The starting design is a three-helix minibinder against methionyl-tRNA formyltransferase from Pseudomonas aeruginosa. Its first and third helices lie against the target's N-terminal helix, and all three reach a loop bearing an exposed tryptophan. All structures and outcomes here are computed predictions, untested by experiment.

Target: MVEAIAGLVAGTLHGEVQDDALATYAHKLNKDEARLDWSRPAVELERQVRAFTPWPVCHTSLADAPLKVLGASLGQGSGAPGTILEASRDGLLVACGEGALRLTRLQVPGGKPLAFADLYNSRREQFATGQVLGQ

Starting binder: GNLYYPSEEELKEIARRILRDYLGEPDPEEEEFESFLSFVKEIFYNVEDVRERFAIILRQVYEVKKALQ

The first candidate puts phenylalanine in place of Arg59, in the binder's third helix, and is predicted to be neutral. A salt bridge to target Glu16 disappears, the ring finds no lasting partner, and the binder shifts. The bridge seems dispensable, but the starting design stays.

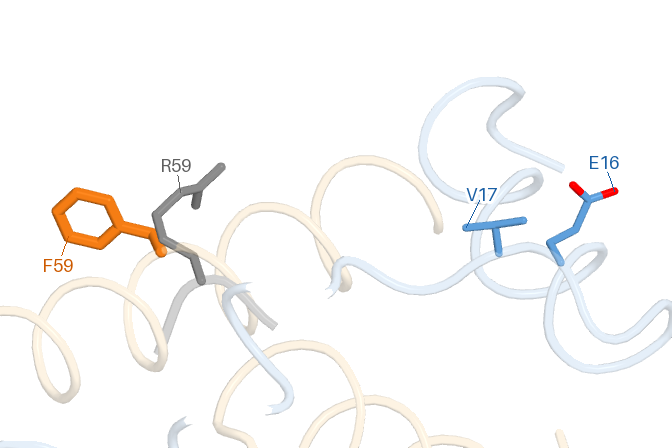
Phenylalanine replacing Arg59 near target Glu16 and Val17, with the old side chain gray, the new one orange and target residues blue. These views use one predicted model apiece and draw its polar contacts as dashes; the description keeps to bonds found in a majority of the models.

With valine in place of Ile14, in the first helix, predicted affinity holds steady. The shorter side chain leaves target Ile5 and only grazes target Val2, apparently at little cost. The edit is not kept.

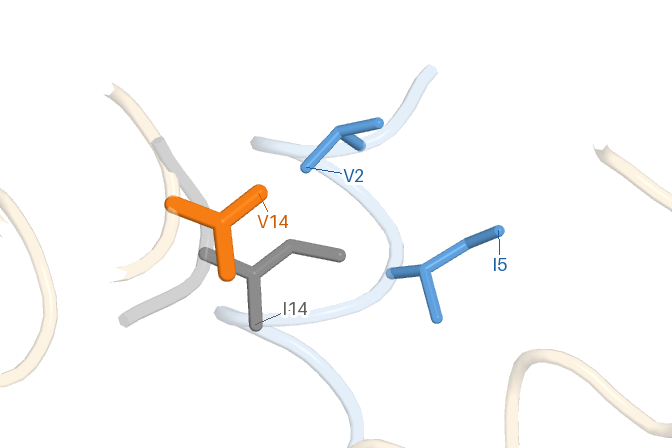
Valine replacing Ile14, beside target Val2 and Ile5.

Phenylalanine in place of Leu23, together with methionine in place of Glu32, makes the modelled interaction much stronger. As the binder repositions, residue 23 trades target Trp55 for target Leu29. In the second helix, the glutamate hardly reached that leucine, whereas methionine lies against target Leu29, Asn30 and Pro56. Covering this largely nonpolar patch probably helps, though neither edit is tested alone. This becomes the best design so far.

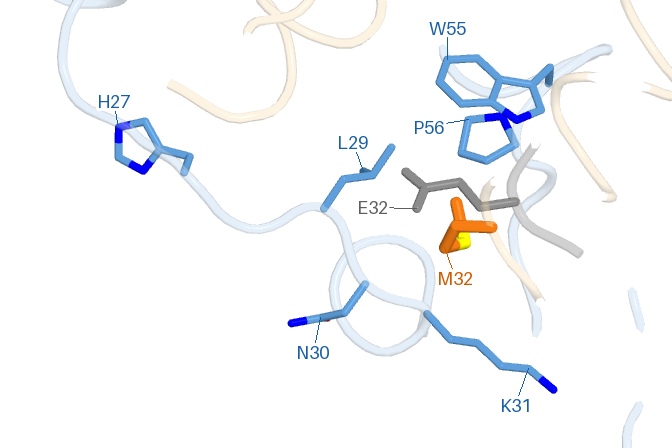
Methionine replacing Glu32, near target Leu29, Asn30, Trp55 and Pro56.

Isoleucine in place of Glu25, in a binder loop, is expected to hurt. Contact moves from target Lys28 to target Leu29. Losing an acid near that lysine may outweigh the new hydrophobic contact, and the edit is dropped.

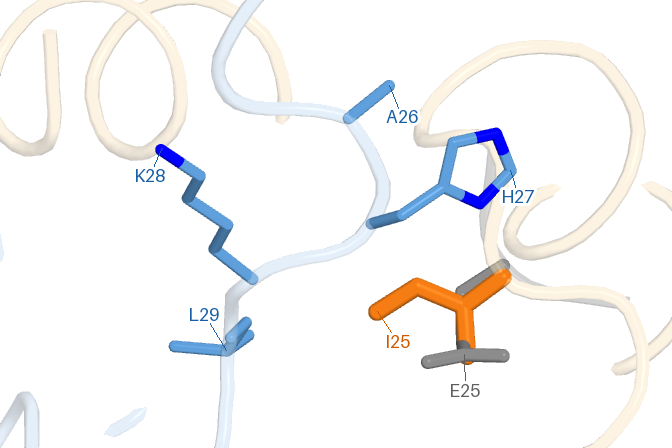
Isoleucine replacing Glu25, beside target Lys28 and Leu29.

The next candidate has tryptophan in place of Phe39, tyrosine in place of Gln60 and valine in place of Glu63. It is far inferior by the score and is discarded. With no reliable placement of the binder, its contacts cannot be read. Previously, Phe39 and Gln60 both touched target Pro54 and Trp55, and Gln60 hydrogen-bonded to the backbone of target Ala51 and Trp55, so larger rings may crowd this loop.

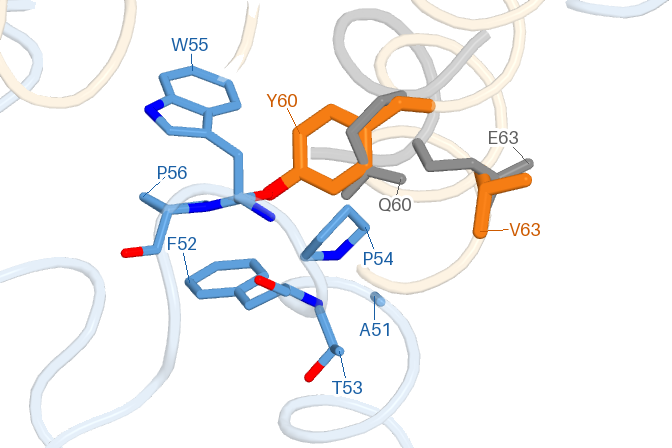
Tyrosine replacing Gln60 and valine replacing Glu63, laid onto the earlier pose near target Ala51, Pro54 and Trp55.

Predicted affinity decreases with leucine in place of Tyr22, aspartate in place of Glu29 and isoleucine in place of Phe54. Leucine cannot make the tyrosine's hydrogen bonds to the backbone of target Ala6 and Gly7. Residue 54 moves from target Val2, Ile5 and Ala6 to target Leu8 and Val9, while residue 29 stays peripheral. The whole binder shifts too, obscuring the cause. None of these edits is kept.

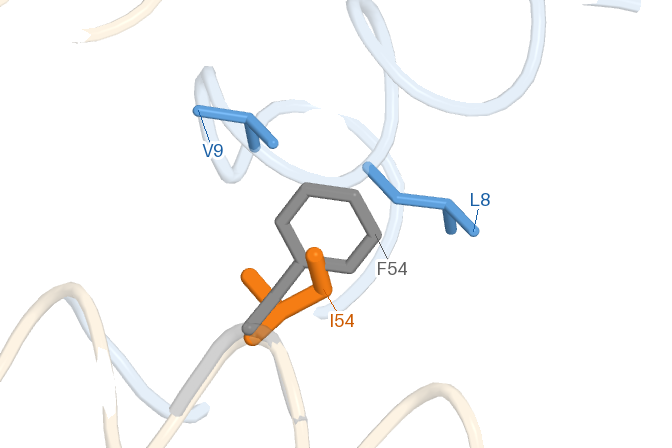
Isoleucine replacing Phe54 near target Leu8 and Val9, with the old binder laid onto the new pose.

Glutamine in place of Arg17, phenylalanine in place of Leu19 and tyrosine in place of Phe39 are together predicted to be beneficial. The salt bridge from residue 17 to target Glu3 goes, and the pose changes. Phe19 keeps the leucine's contact with target Trp55, and Tyr39 still meets target Pro54 and Trp55. Aromatic rings may fit well around the tryptophan, but the credit cannot be divided. All three edits join the best design so far.

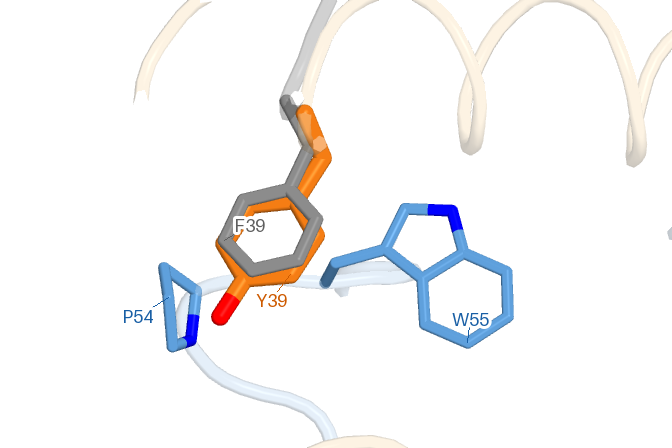
Tyrosine replacing Phe39, against target Pro54 and Trp55.

Leucine in place of Met32, tyrosine in place of Leu58 and histidine in place of Gln60 leave the modelled interaction about as strong. Tyr58 spreads over target Ala6, Val9, Ala10 and Leu13, where leucine made only glancing contact. However, residue 32 loses target Pro56, and residue 60 keeps its hydrogen bond to target Trp55 but not to target Ala51. Gains and losses may cancel, and nothing is carried forward.

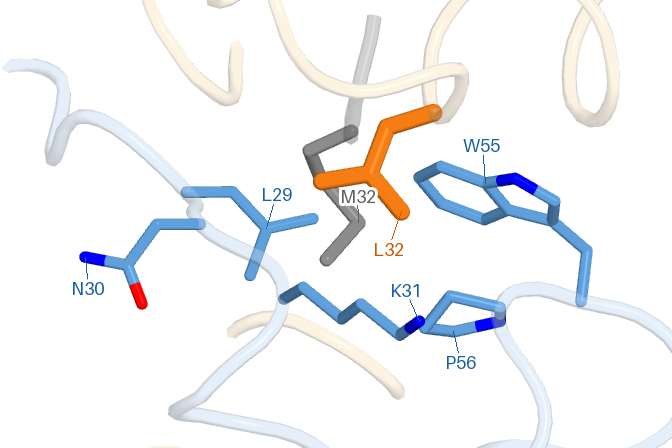
Leucine replacing Met32, near target Leu29, Asn30 and Pro56.

Predicted affinity increases with phenylalanine in place of Ala67, near the end of the third helix. Alanine only brushed target Ala51 and Phe52. The ring rests on both and extends to target Arg47 and Gln48, plausibly covering surface that a methyl group leaves bare. Binder Lys65 also gains a hydrogen bond to the backbone of target Tyr25. This candidate is now the best design so far.

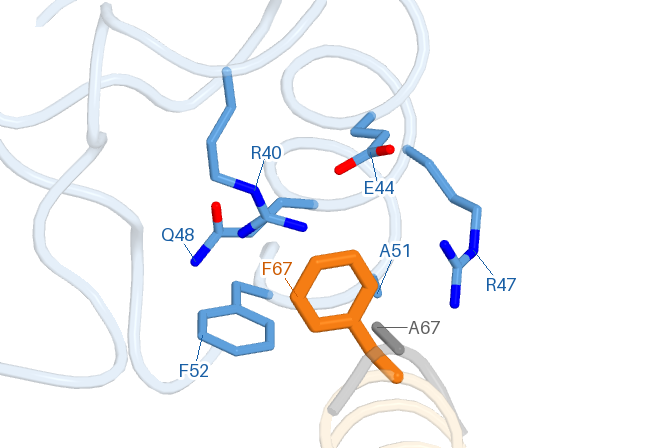
Phenylalanine replacing Ala67, beside target Arg47, Gln48, Ala51 and Phe52.

Combining tryptophan in place of Ser35 with glutamine in place of Leu68 is predicted to be strongly deleterious. Residue 35 gives up its hydrogen bond to target Trp55 and leans on target Lys68 instead. Binder residue 68 now hydrogen-bonds to target Glu33 but loses its nonpolar contact with target Phe52. Either loss could be responsible, and both edits are dropped.

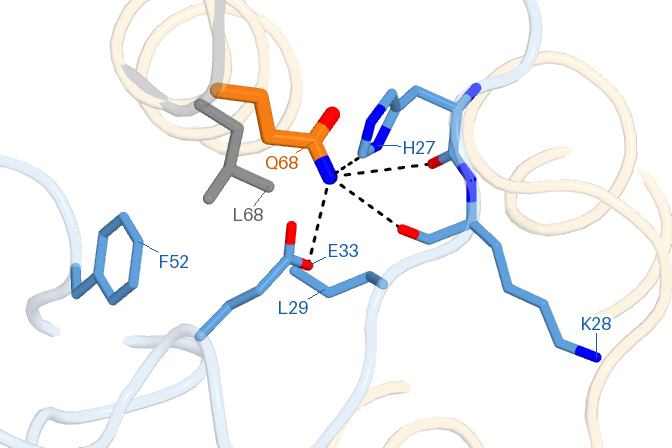
Glutamine replacing Leu68, near target Glu33 and Phe52.

Phenylalanine in place of Leu58 makes no real difference to predicted affinity. The side chain keeps target Ala10 and exchanges target Val9 for target Leu13 and His14. As with tyrosine here, extra bulk seems to bring no net benefit, so leucine stays.

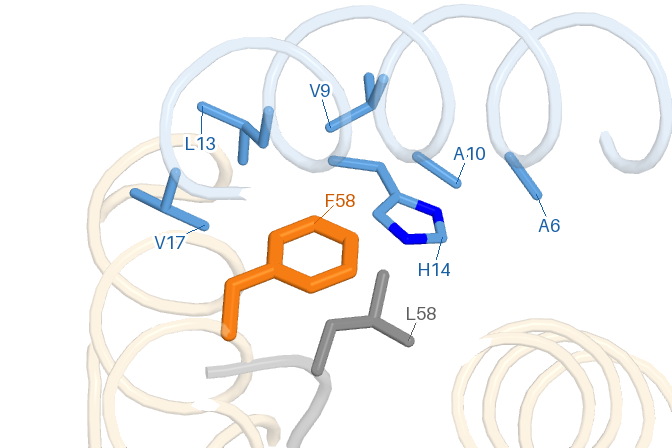
Phenylalanine replacing Leu58, along target Val9, Ala10, Leu13 and His14.

Aspartate in place of Tyr22 is predicted to be neutral and is not adopted. In the current pose the tyrosine touches target Leu22, whereas the aspartate forms a backbone-to-backbone hydrogen bond with target His27. That bond needs no particular side chain, and the ring appears to matter little now.

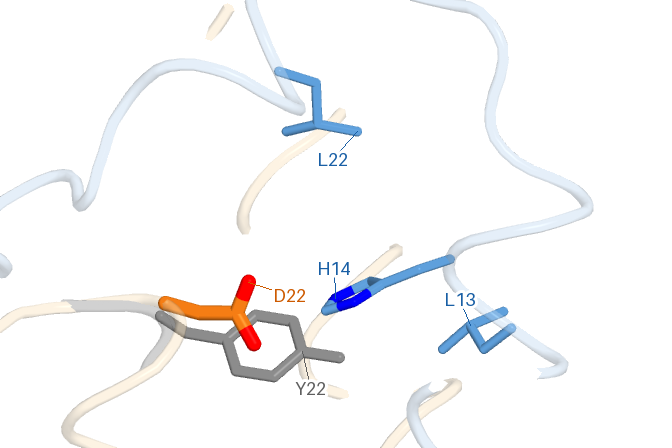
Aspartate replacing Tyr22, near target Leu13, His14 and Leu22.

A candidate with leucine in place of Tyr4, in the binder's opening loop, is level by the score. Contact with target Val2 vanishes, suggesting that this edge contributes little. Tyrosine stays.

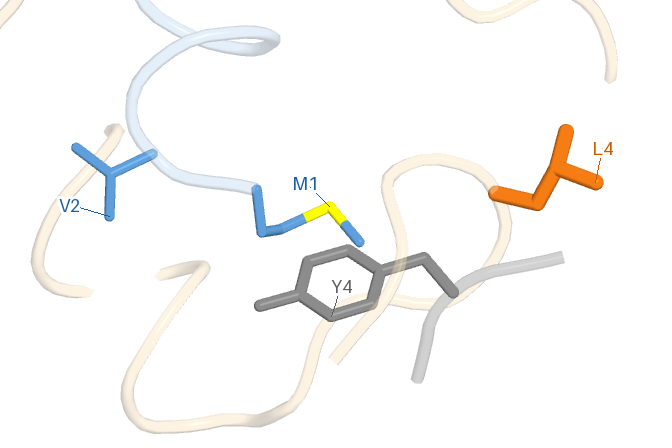
Leucine replacing Tyr4, near target Met1 and Val2.

The modelled interaction gets weaker with aspartate in place of Lys66 and leucine in place of Phe67. Residue 66 has no lasting target partner in either form, and leucine reaches the same residues as the ring did, while binder Leu58 slips off target Ala10. The contacts offer no clear explanation, though leucine may cover its patch less fully. Neither edit is kept.

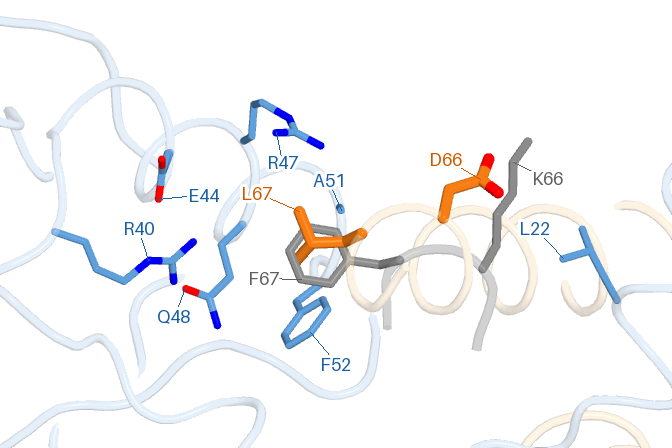
Leucine replacing Phe67 and aspartate replacing Lys66, near target Arg47, Gln48, Ala51 and Phe52.

Tyrosine in place of Phe23, glutamine in place of Lys66 and leucine in place of Phe67 are expected to hurt badly. Tyr23 still meets target Leu29 and Trp55, but may bring its hydroxyl into nonpolar surroundings. Residue 66 remains uninvolved, Leu67 misses target Phe52, and binder Lys65 loses its hydrogen bond. The candidate is set aside, with no single edit shown to be the cause.

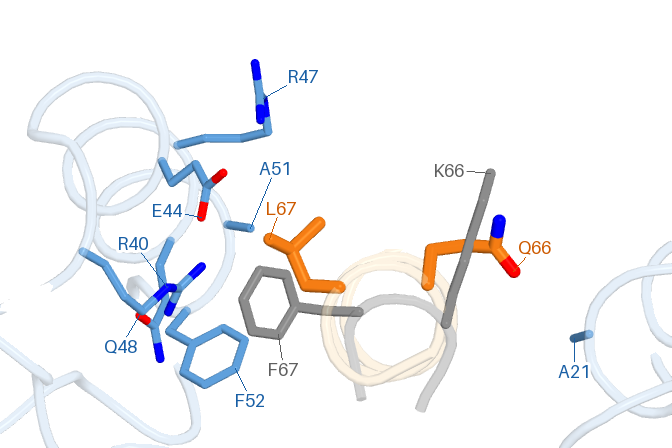
Leucine replacing Phe67 and glutamine replacing Lys66, near target Arg47, Ala51 and Phe52.

A candidate with arginine in place of Gln17, serine in place of Tyr22 and methionine in place of Gln60 is inferior by the score and is not kept. Residue 17, which by now hydrogen-bonds to target Glu3, regains its salt bridge, and serine makes the backbone bond that aspartate did. Methionine touches target Pro54 and Trp55 but cannot make glutamine's hydrogen bonds to the target backbone, which is the likeliest cost.

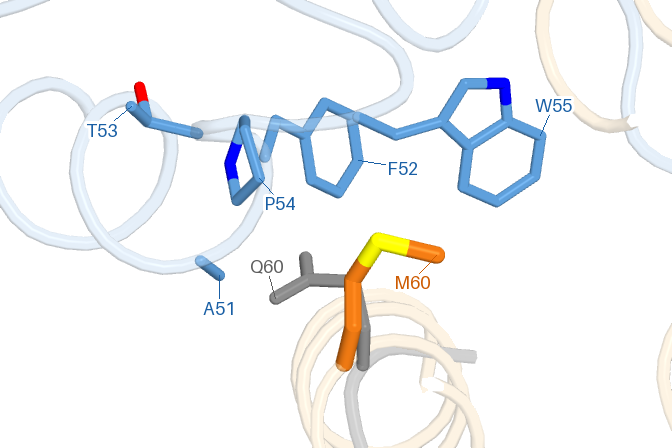
Methionine replacing Gln60, beside target Ala51, Pro54 and Trp55.

The best design overall carries Gln17, Phe19, Phe23, Met32, Tyr39 and Phe67. It is far superior to the start by the score, and its interface is predicted with confidence.

Final binder: GNLYYPSEEELKEIARQIFRDYFGEPDPEEEMFESFLSYVKEIFYNVEDVRERFAIILRQVYEVKKFLQ

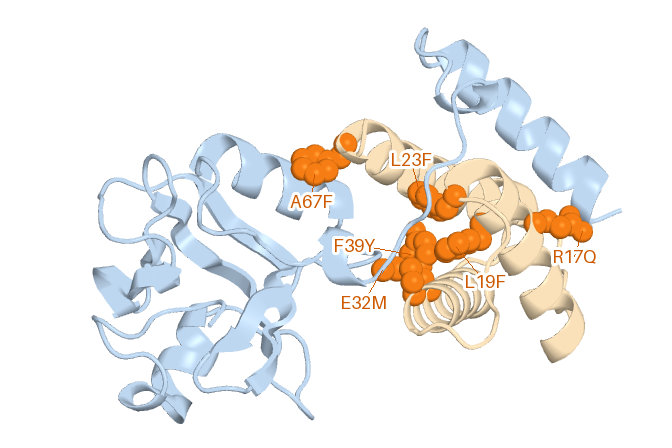
The final complex, target pale blue and binder pale orange, with side chains that differ from the start as orange spheres.

The predictions favor a binder that surrounds target Trp55 and nearby Leu29, Pro54 and Pro56 with aromatic and nonpolar side chains, here Phe19, Phe23, Met32, Phe36, Tyr39 and Val64. They also favor hydrogen bonding to that tryptophan's loop, from a small Ser35 and from Gln60. The target helix bearing Ala51 and Phe52 suits an aromatic ring at binder position 67, the only gain traced to a single edit, with nonpolar Leu68 alongside. Binder Phe54 and Leu58 cover the target's N-terminal helix, but enlarging residue 58 adds no predicted affinity, and positions 4, 14, 22 and 59 each tolerate a substitution.

The predictions argue against isoleucine at binder position 25. More tentatively, since these edits come in groups, they discourage tryptophan at 35 or 39, tyrosine at 23, tyrosine or methionine at 60, leucine at 67 and glutamine at 68.